# Fitting a nanobody to a helix of a trafficking protein

The surface this nanobody (VHH) covers is one face of a helix, together with a neighboring strand and nearby loops. The helix displays hydrophobic side chains interspersed with acidic ones. It belongs to the trafficking protein particle complex subunit 2-like protein of Rhabditida, and the sequence shown may be a single domain of that protein.

Target sequence: MVISVAIITKESSPLYLNVSEKESSREFDIQMFIYCSLDIVDEKVFGANKTLELYLGPLISDQNFKSFGYVTSTNVKMIIVTEVGDISLKDQDIRSMFKRLHSAYCNSLSNPFYVPGQLIKSKVLDETVKEIFAT

Starting nanobody: QVQLQESGGGLVQAGGSLRLSCAASGSMSGVRAQGWYRQAPGKQRELVAAIFRSGITIYANSVKGRFTISRDNAANTVYLQMNSLKPEDTAVYYCNVRARVEGGHLISYWGQGTQVTVSS

Predicted starting complex, target first:
């Protein structure tokens, strides 16, 4: 089950963070886990075995959570956090979620009143994330 | 493996200050985050503050503006400066380190805890 979705700048500032309502009591623990995952994104992007693919796959896990990564060509990082041991979520499902998330993110930037670097307020992004939580 | 030693706890009056220290020993190569948790009697352990490998910090809302986490990498030590202390800050404070091990798993190491008591 998907627990959280985050969109984070290359400077590690959050643009979007959503935690499923069932997990709201653990929001800070989930935030800790997301920030620990960002270092792994940097290793995959700038390491010796860097890839041209935007989807990075699994990043880290602990006894509660598992994270997956995705990075745009402008170095915006996207993180999906799932429950550990959820066998119903396959790699292709996570890839599809990131494609939808990336599309919704790009749509949010088309708003002429959006100020880059600020938290994203977008109905399309919120609806996309709600669909991701329902999967 | 990482081993953690807390110090700096004690009894202080409301409005006072304390500085907690957490000295780490062992292998630090896999460390991703260092931080402080606290547990009051009858309550669950909660995050107070964390500092990440990147230098980014986060704080619980209840301590923002009063507590500051910092790190001395040369000494492998993390500090928690606690100002404007309130009786509700009374708890056992635990140092925590999160480290990546083989297989991409993140595990936690915990200190023994240090008591902080804030009298009214």

Residues are numbered sequentially along each chain, without an antibody numbering scheme. Every structure and every effect on binding described here is predicted by computation, not measured.

At the start, the binder's L47, A50, F52 and I58 gather around target M32 on the helix. Binder R32 and R100 form salt bridges with target E43, while CDR3 hydrogen-bonds to the strand at target S61. Each trial makes two mutations in the binder and is compared with the reference, the best design up to that point.

## Trial 1: F52Y and I56F

Together, F52Y and I56F score far below the starting design. In CDR2, F52 lies against target M32, Y35 and C36, and tyrosine loses C36. Phenylalanine at binder position 56 keeps target Y35 but trades S12 for P14. Binder Y37 and R98 gain polar contacts with target D29, while R53 leaves target D39 and I58 leaves Y35. The added bulk may displace CDR2, though either mutation could be responsible.

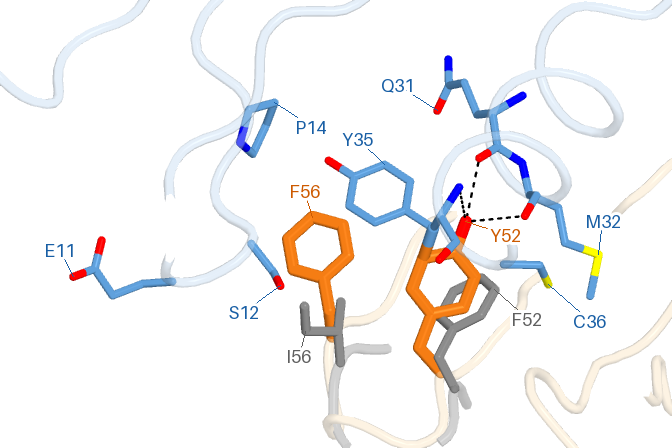
F52Y and I56F near target S12, P14, M32, Y35 and C36, with old side chains in gray, new ones in orange and target residues in blue. Only one of the repeated predictions is pictured each time, with dashes for its possible hydrogen bonds; some don't hold up in repeat predictions, and the text doesn't count them.

## Trial 2: R32K and I58T

Predicted affinity is lower with R32K and I58T. Lysine in CDR1 preserves the arginine's contacts and adds a salt bridge to target D39. Threonine, however, only grazes target M32, where isoleucine rested against both M32 and Y35. Lost hydrophobic contact at binder position 58 is the likelier cost.

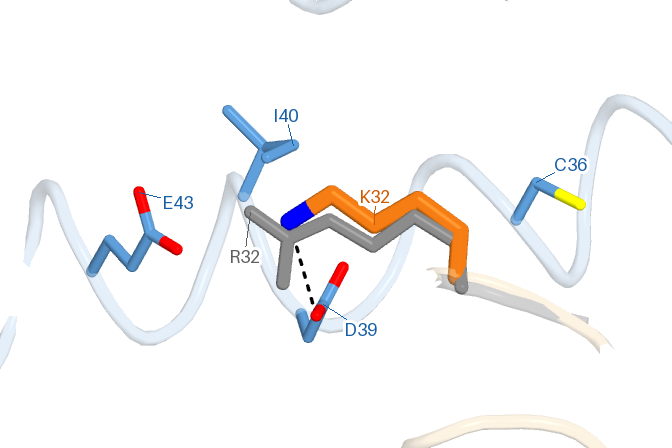
R32K beside target C36, D39, I40 and E43.

## Trial 3: R98I and G104R

The CDR3 pair R98I and G104R is predicted to be harmless, scoring about level with the reference, which stays. Isoleucine gives up a salt bridge to target D62, keeps M32 and adds C36. Arginine retains the glycine's backbone hydrogen bond to target S61, reaches I40, L59 and I60, and hydrogen-bonds to the L59 backbone. It also approaches the like charge of target K44, so gains and losses may cancel.

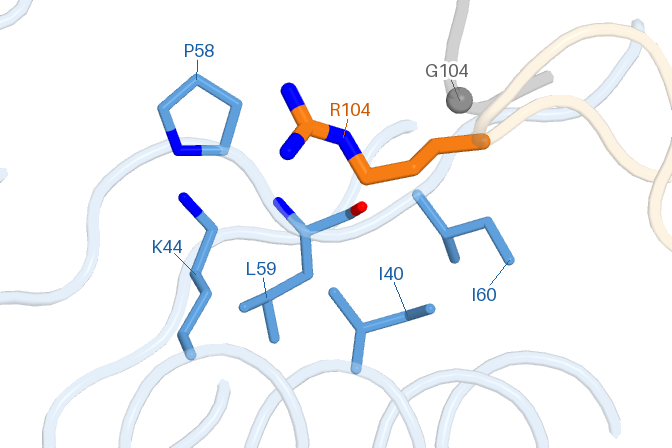
G104R among target I40, K44, L59 and I60.

## Trial 4: I56H and L106F

Combining I56H with L106F is computed to be strongly unfavorable. The variant has no reliable placement on the target, so its contacts are unknown. In the reference, binder I56 touches target S12 and Y35, while L106 of CDR3 nestles among target F33, C36 and I60 and shares a backbone hydrogen bond with S61. A rigid ring may not fit the leucine's space, but the histidine could also contribute.

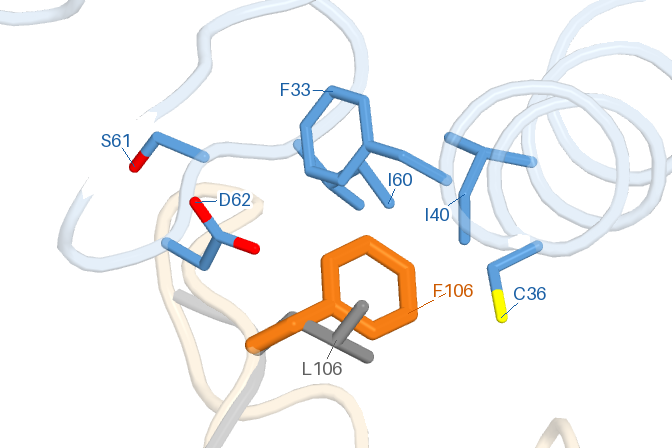
L106F, with the variant laid onto the earlier design's pose, near target F33, C36, I60 and S61.

## Trial 5: A33G and F52W

A33G with F52W scores far below the reference and leaves the binding geometry uncertain. The original alanine in CDR1 only brushes target M32 and C36, but glycine could loosen the loop. Tryptophan, like tyrosine earlier, enlarges the ring at binder position 52, which suggests limited room against the helix.

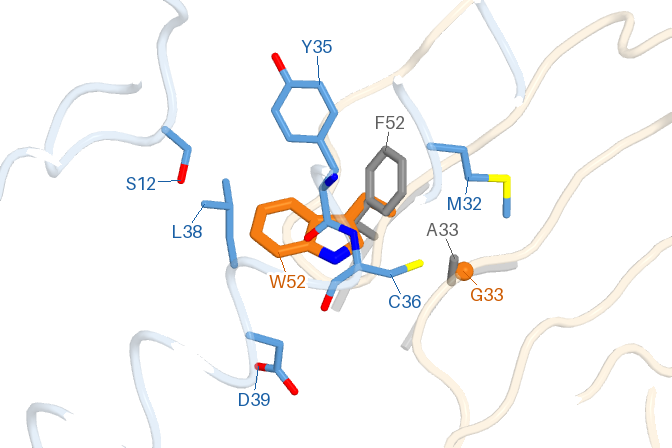
F52W and A33G near target M32, Y35 and C36.

## Trial 6: Y59R and L106Y

Predicted affinity is much lower with Y59R and L106Y, and no dependable complex emerges. Binder Y59 in CDR2 has only a glancing contact with target F28, whereas L106 occupies the hydrophobic patch between helix and strand. Suspicion therefore falls on the larger, hydroxyl-bearing ring at position 106.

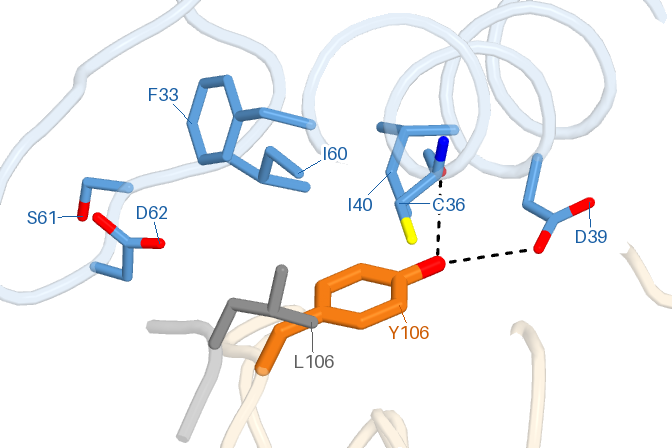
L106Y beside target F33, C36, I60 and S61.

## Trial 7: S54N and I58L

S54N and I58L score above the starting design and become the new reference. Binder S54 has no persistent partner, but the longer asparagine hydrogen-bonds to S12 in a target loop. Leucine stays against target M32 and exchanges Y35 for Q31. Unlike threonine, it keeps position 58 fully hydrophobic while changing its shape. The gain could come from either CDR2 mutation or both.

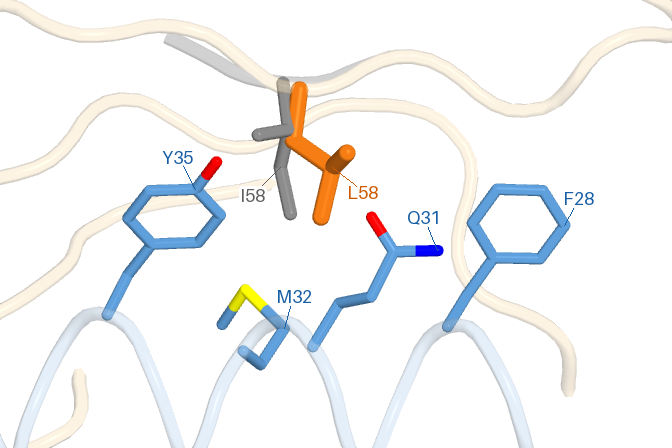
I58L against target F28, Q31, M32 and Y35.

## Trial 8: R100W and H105Q

Introducing R100W and H105Q into CDR3 is predicted to be harmful. Tryptophan still meets target I40 but cannot replace the arginine's salt bridge to E43. Glutamine loses the histidine's hydrogen bond to target S61 and makes only slight contact there. Both polar interactions disappear without compensation, a plausible cause of the decline.

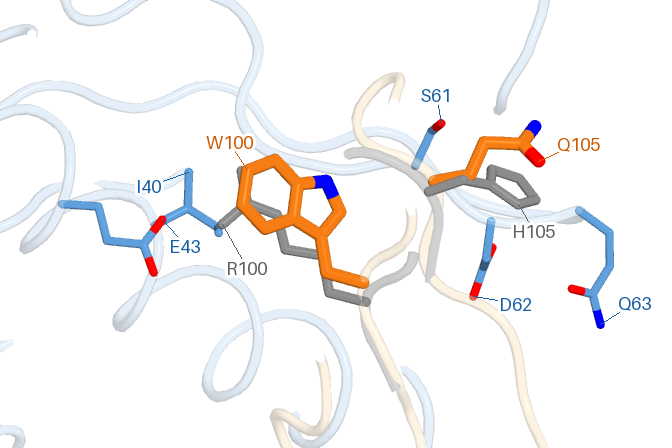
R100W and H105Q near target I40, E43 and S61.

## Trial 9: F52L and G104V

With F52L and G104V, predicted affinity is essentially unchanged, and neither mutation is kept. Leucine retains only target Y35 of the phenylalanine's partners, while binder A33 settles against target M32. Valine preserves the backbone bond to target S61. Binder R32 loses its bridge to target E43 and N54 its bond to S12, with little apparent cost. Position 52 evidently need not be aromatic.

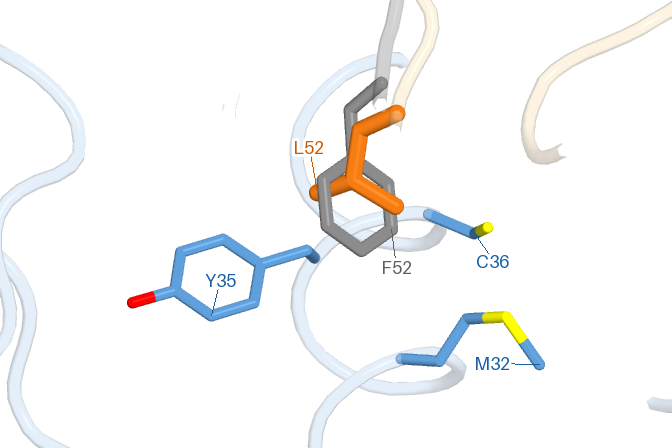
F52L beside target M32, Y35 and C36.

## Trial 10: R98P and G104F

R98P and G104F are computed to be about neutral, so the reference stands. Proline, like isoleucine before it, trades the bridge to target D62 for contact with C36 while keeping M32. Phenylalanine leans on target I60 and maintains the backbone bond to S61. The D62 bridge again looks dispensable, at least when position 104 gains contacts.

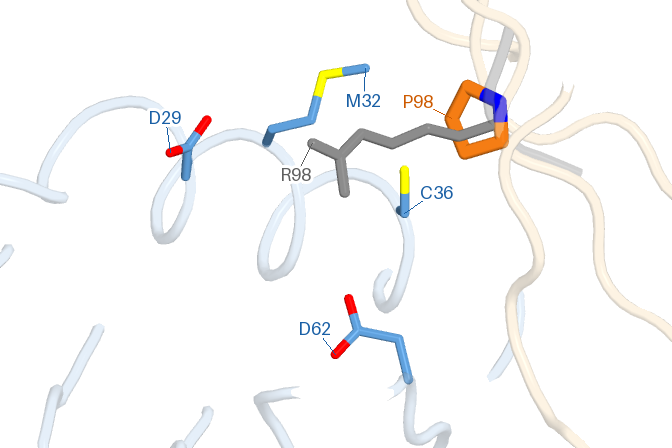
R98P near target D29, M32, C36 and D62.

## Trial 11: F52M and H105R

The pairing of F52M and H105R is predicted to be helpful, and both are carried forward. Methionine holds target M32 and Y35 but releases C36. Arginine loses the hydrogen bond to target S61, so the contacts at position 105 do not explain the gain. Elsewhere, binder A33 meets target M32 and framework Y37 meets D29. A flexible side chain at position 52 may let the binder sit closer to the helix, although its effect is not isolated.

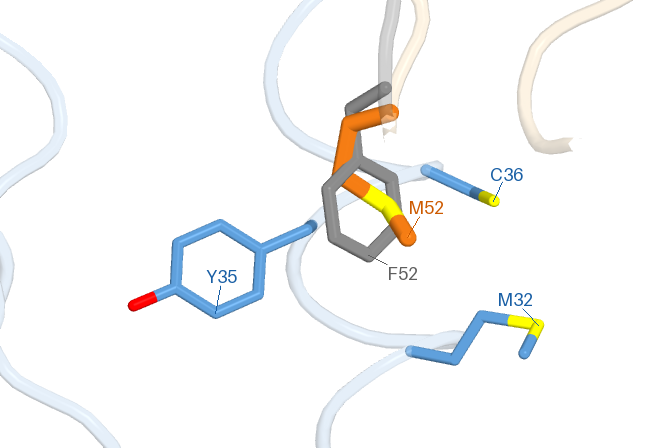
F52M against target M32, Y35 and C36.

## Trial 12: A50M and L106Y

A50M plus L106Y scores far below the reference, with no trustworthy docking arrangement. Binder A50 in CDR2 lightly touches target M32, and a long side chain could crowd it. L106Y has now accompanied a large drop with two different partners, strengthening the inference that tyrosine fits poorly among target F33, C36 and I60.

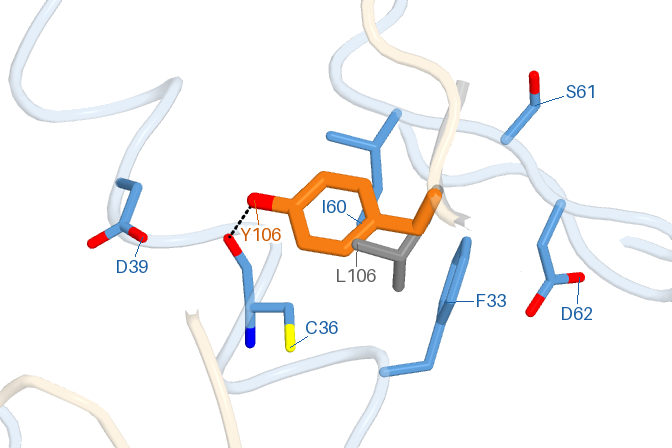
L106Y near target F33, C36, I60 and S61.

## Trial 13: R32L and Y59D

Predicted affinity is higher with R32L and Y59D, and this design becomes the reference. Binder R32 had salt bridges to target D39 and E43; leucine gives these up and rests against C36 and D39. Exposed salt bridges often contribute little, because water competes for both charges. Aspartate, like the tyrosine it replaces, merely skims target F28, but its neighbors L58 and A60 now lie against that ring. This shift may outweigh the contacts that binder A33, Y37 and L58 lose with target M32, D29 and Q31, respectively.

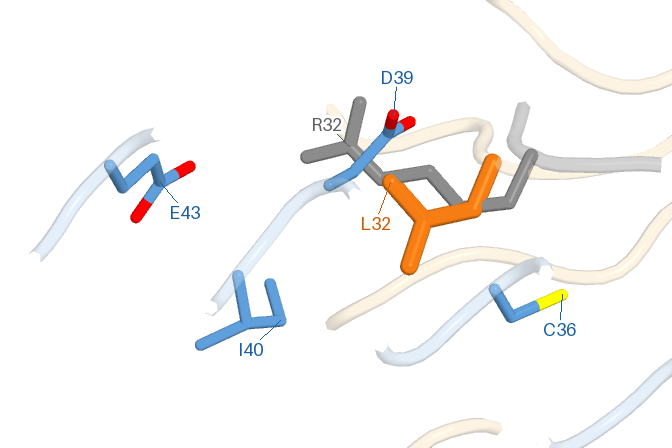
R32L beside target C36, D39, I40 and E43.

## Trial 14: L32F and L106R

L32F and L106R together are predicted to be very harmful, and the complex cannot be modelled reliably. Phenylalanine adds bulk where binder L32 meets target C36 and D39. Arginine brings a charge to the hydrophobic site around target F33 and I60, which is probably costly despite the nearby D62.

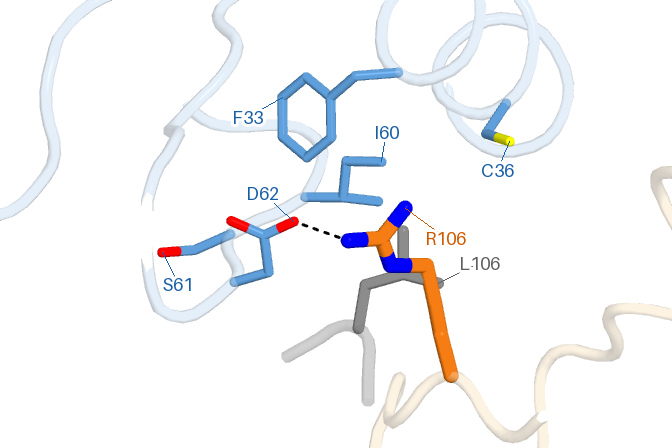
L106R among target F33, C36, I60 and D62.

## Trial 15: N54D and G104L

N54D with G104L scores about the same as the reference and is not adopted. Binder N54 by now only brushes target S12 and D39, and aspartate keeps just the faint S12 contact. Leucine adds contact with target L59 and preserves the bond to S61. That bond uses backbone atoms, which may explain why such different side chains are tolerated at position 104.

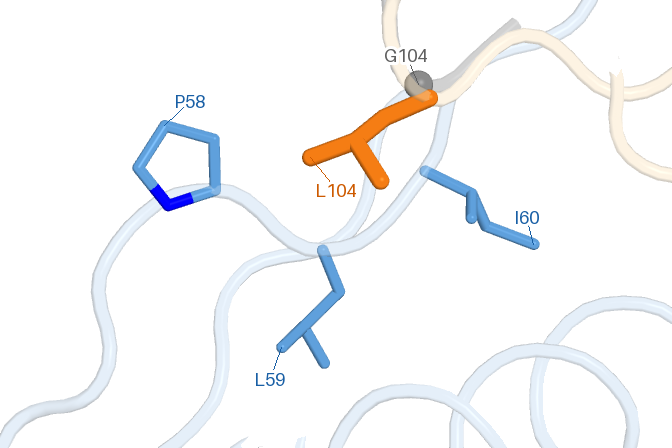
G104L alongside target P58, L59 and I60.

## Trial 16: L58S and R98V

Predicted affinity is far lower with L58S and R98V. Binder L58 spans target F28, M32 and Y35, and R98 engages target M32 and D62; neither replacement keeps a stable contact. Binder Y37 and L47 also lose target D29, and L106 loses C36. Since earlier replacements of R98 were tolerated, the small, polar serine is the stronger suspect, though valine also loses the M32 contact that those replacements kept.

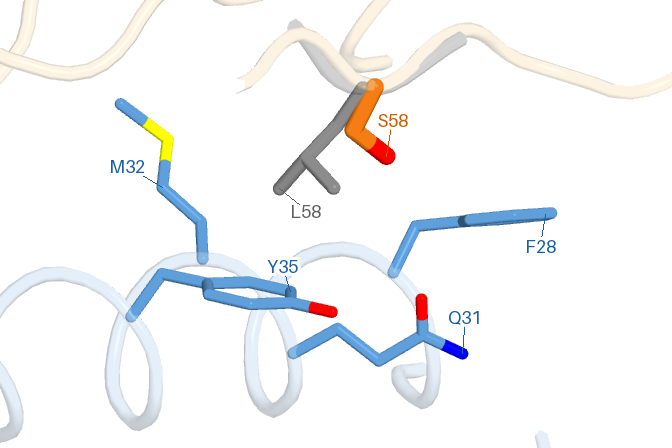
L58S near target F28, Q31, M32 and Y35.

## Trial 17: I56Q and L58P

The combination of I56Q and L58P is computed to be unfavorable. Glutamine keeps target S12 and Y35 and adds a hydrogen bond to the S12 backbone, while binder R98 gains a bridge to target D29. Proline retains target F28 and Y35 but loses M32, and may also strain the CDR2 backbone. As with threonine and serine at position 58, a lower score accompanies weaker contact with target M32.

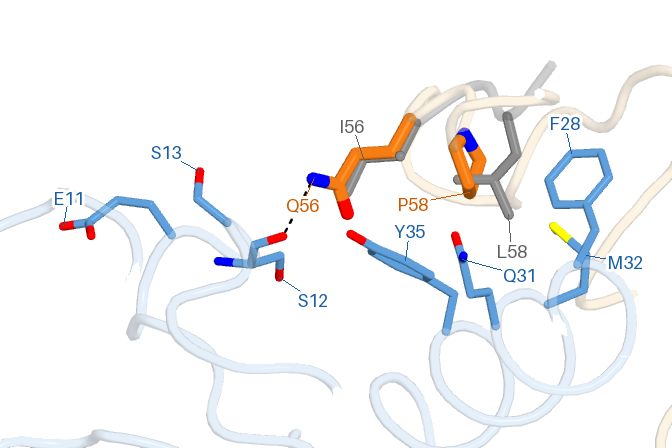
L58P and I56Q near target S12, F28, M32 and Y35.

## What the target wants from a binder

The best design is that of trial 13, carrying R32L, F52M, S54N, I58L, Y59D and H105R. It scores far above the starting nanobody, and its interface is predicted with confidence.

Final nanobody: QVQLQESGGGLVQAGGSLRLSCAASGSMSGVLAQGWYRQAPGKQRELVAAIMRNGITLDANSVKGRFTISRDNAANTVYLQMNSLKPEDTAVYYCNVRARVEGGRLISYWGQGTQVTVSS

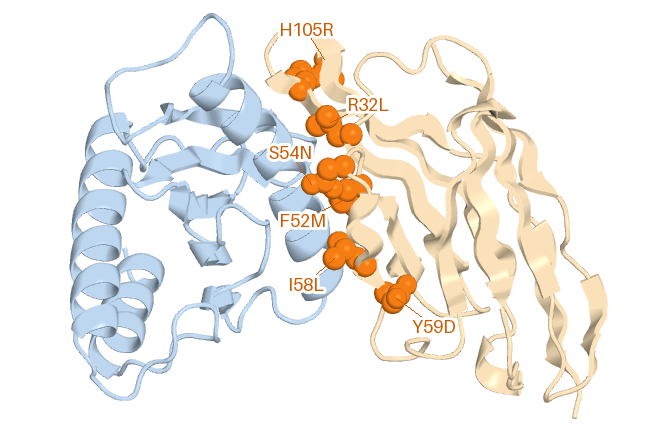
The whole final complex, with the target in pale blue, the binder in pale orange and side chains that differ from the start as orange spheres.

The predictions favor covering the helix with aliphatic side chains of moderate size. Binder L47, A50, M52 and L58 surround target M32, with L58 also reaching F28 and Y35, and I56 joining Y35 to the S12 loop. Leucine suits binder position 32, against target C36 and D39. Above all, the predictions favor keeping L106 among target F33, C36 and I60, since every variant replacing it scores far lower.

The favored design keeps the backbone hydrogen bonds from binder positions 104 and 106 to target S61, the bond from Y37 to target D29, and the bridge from R100 to target E43. Position 104 accepts varied side chains, and position 98 tolerates isoleucine or proline, which still reach target M32.

Because mutations come in pairs, single-position preferences remain inferences. With that caution, the predictions argue against aromatic or charged residues at binder position 106, rings larger than phenylalanine at 52, and small polar residues or proline at 58. They generally favor a close hydrophobic fit over additional salt bridges.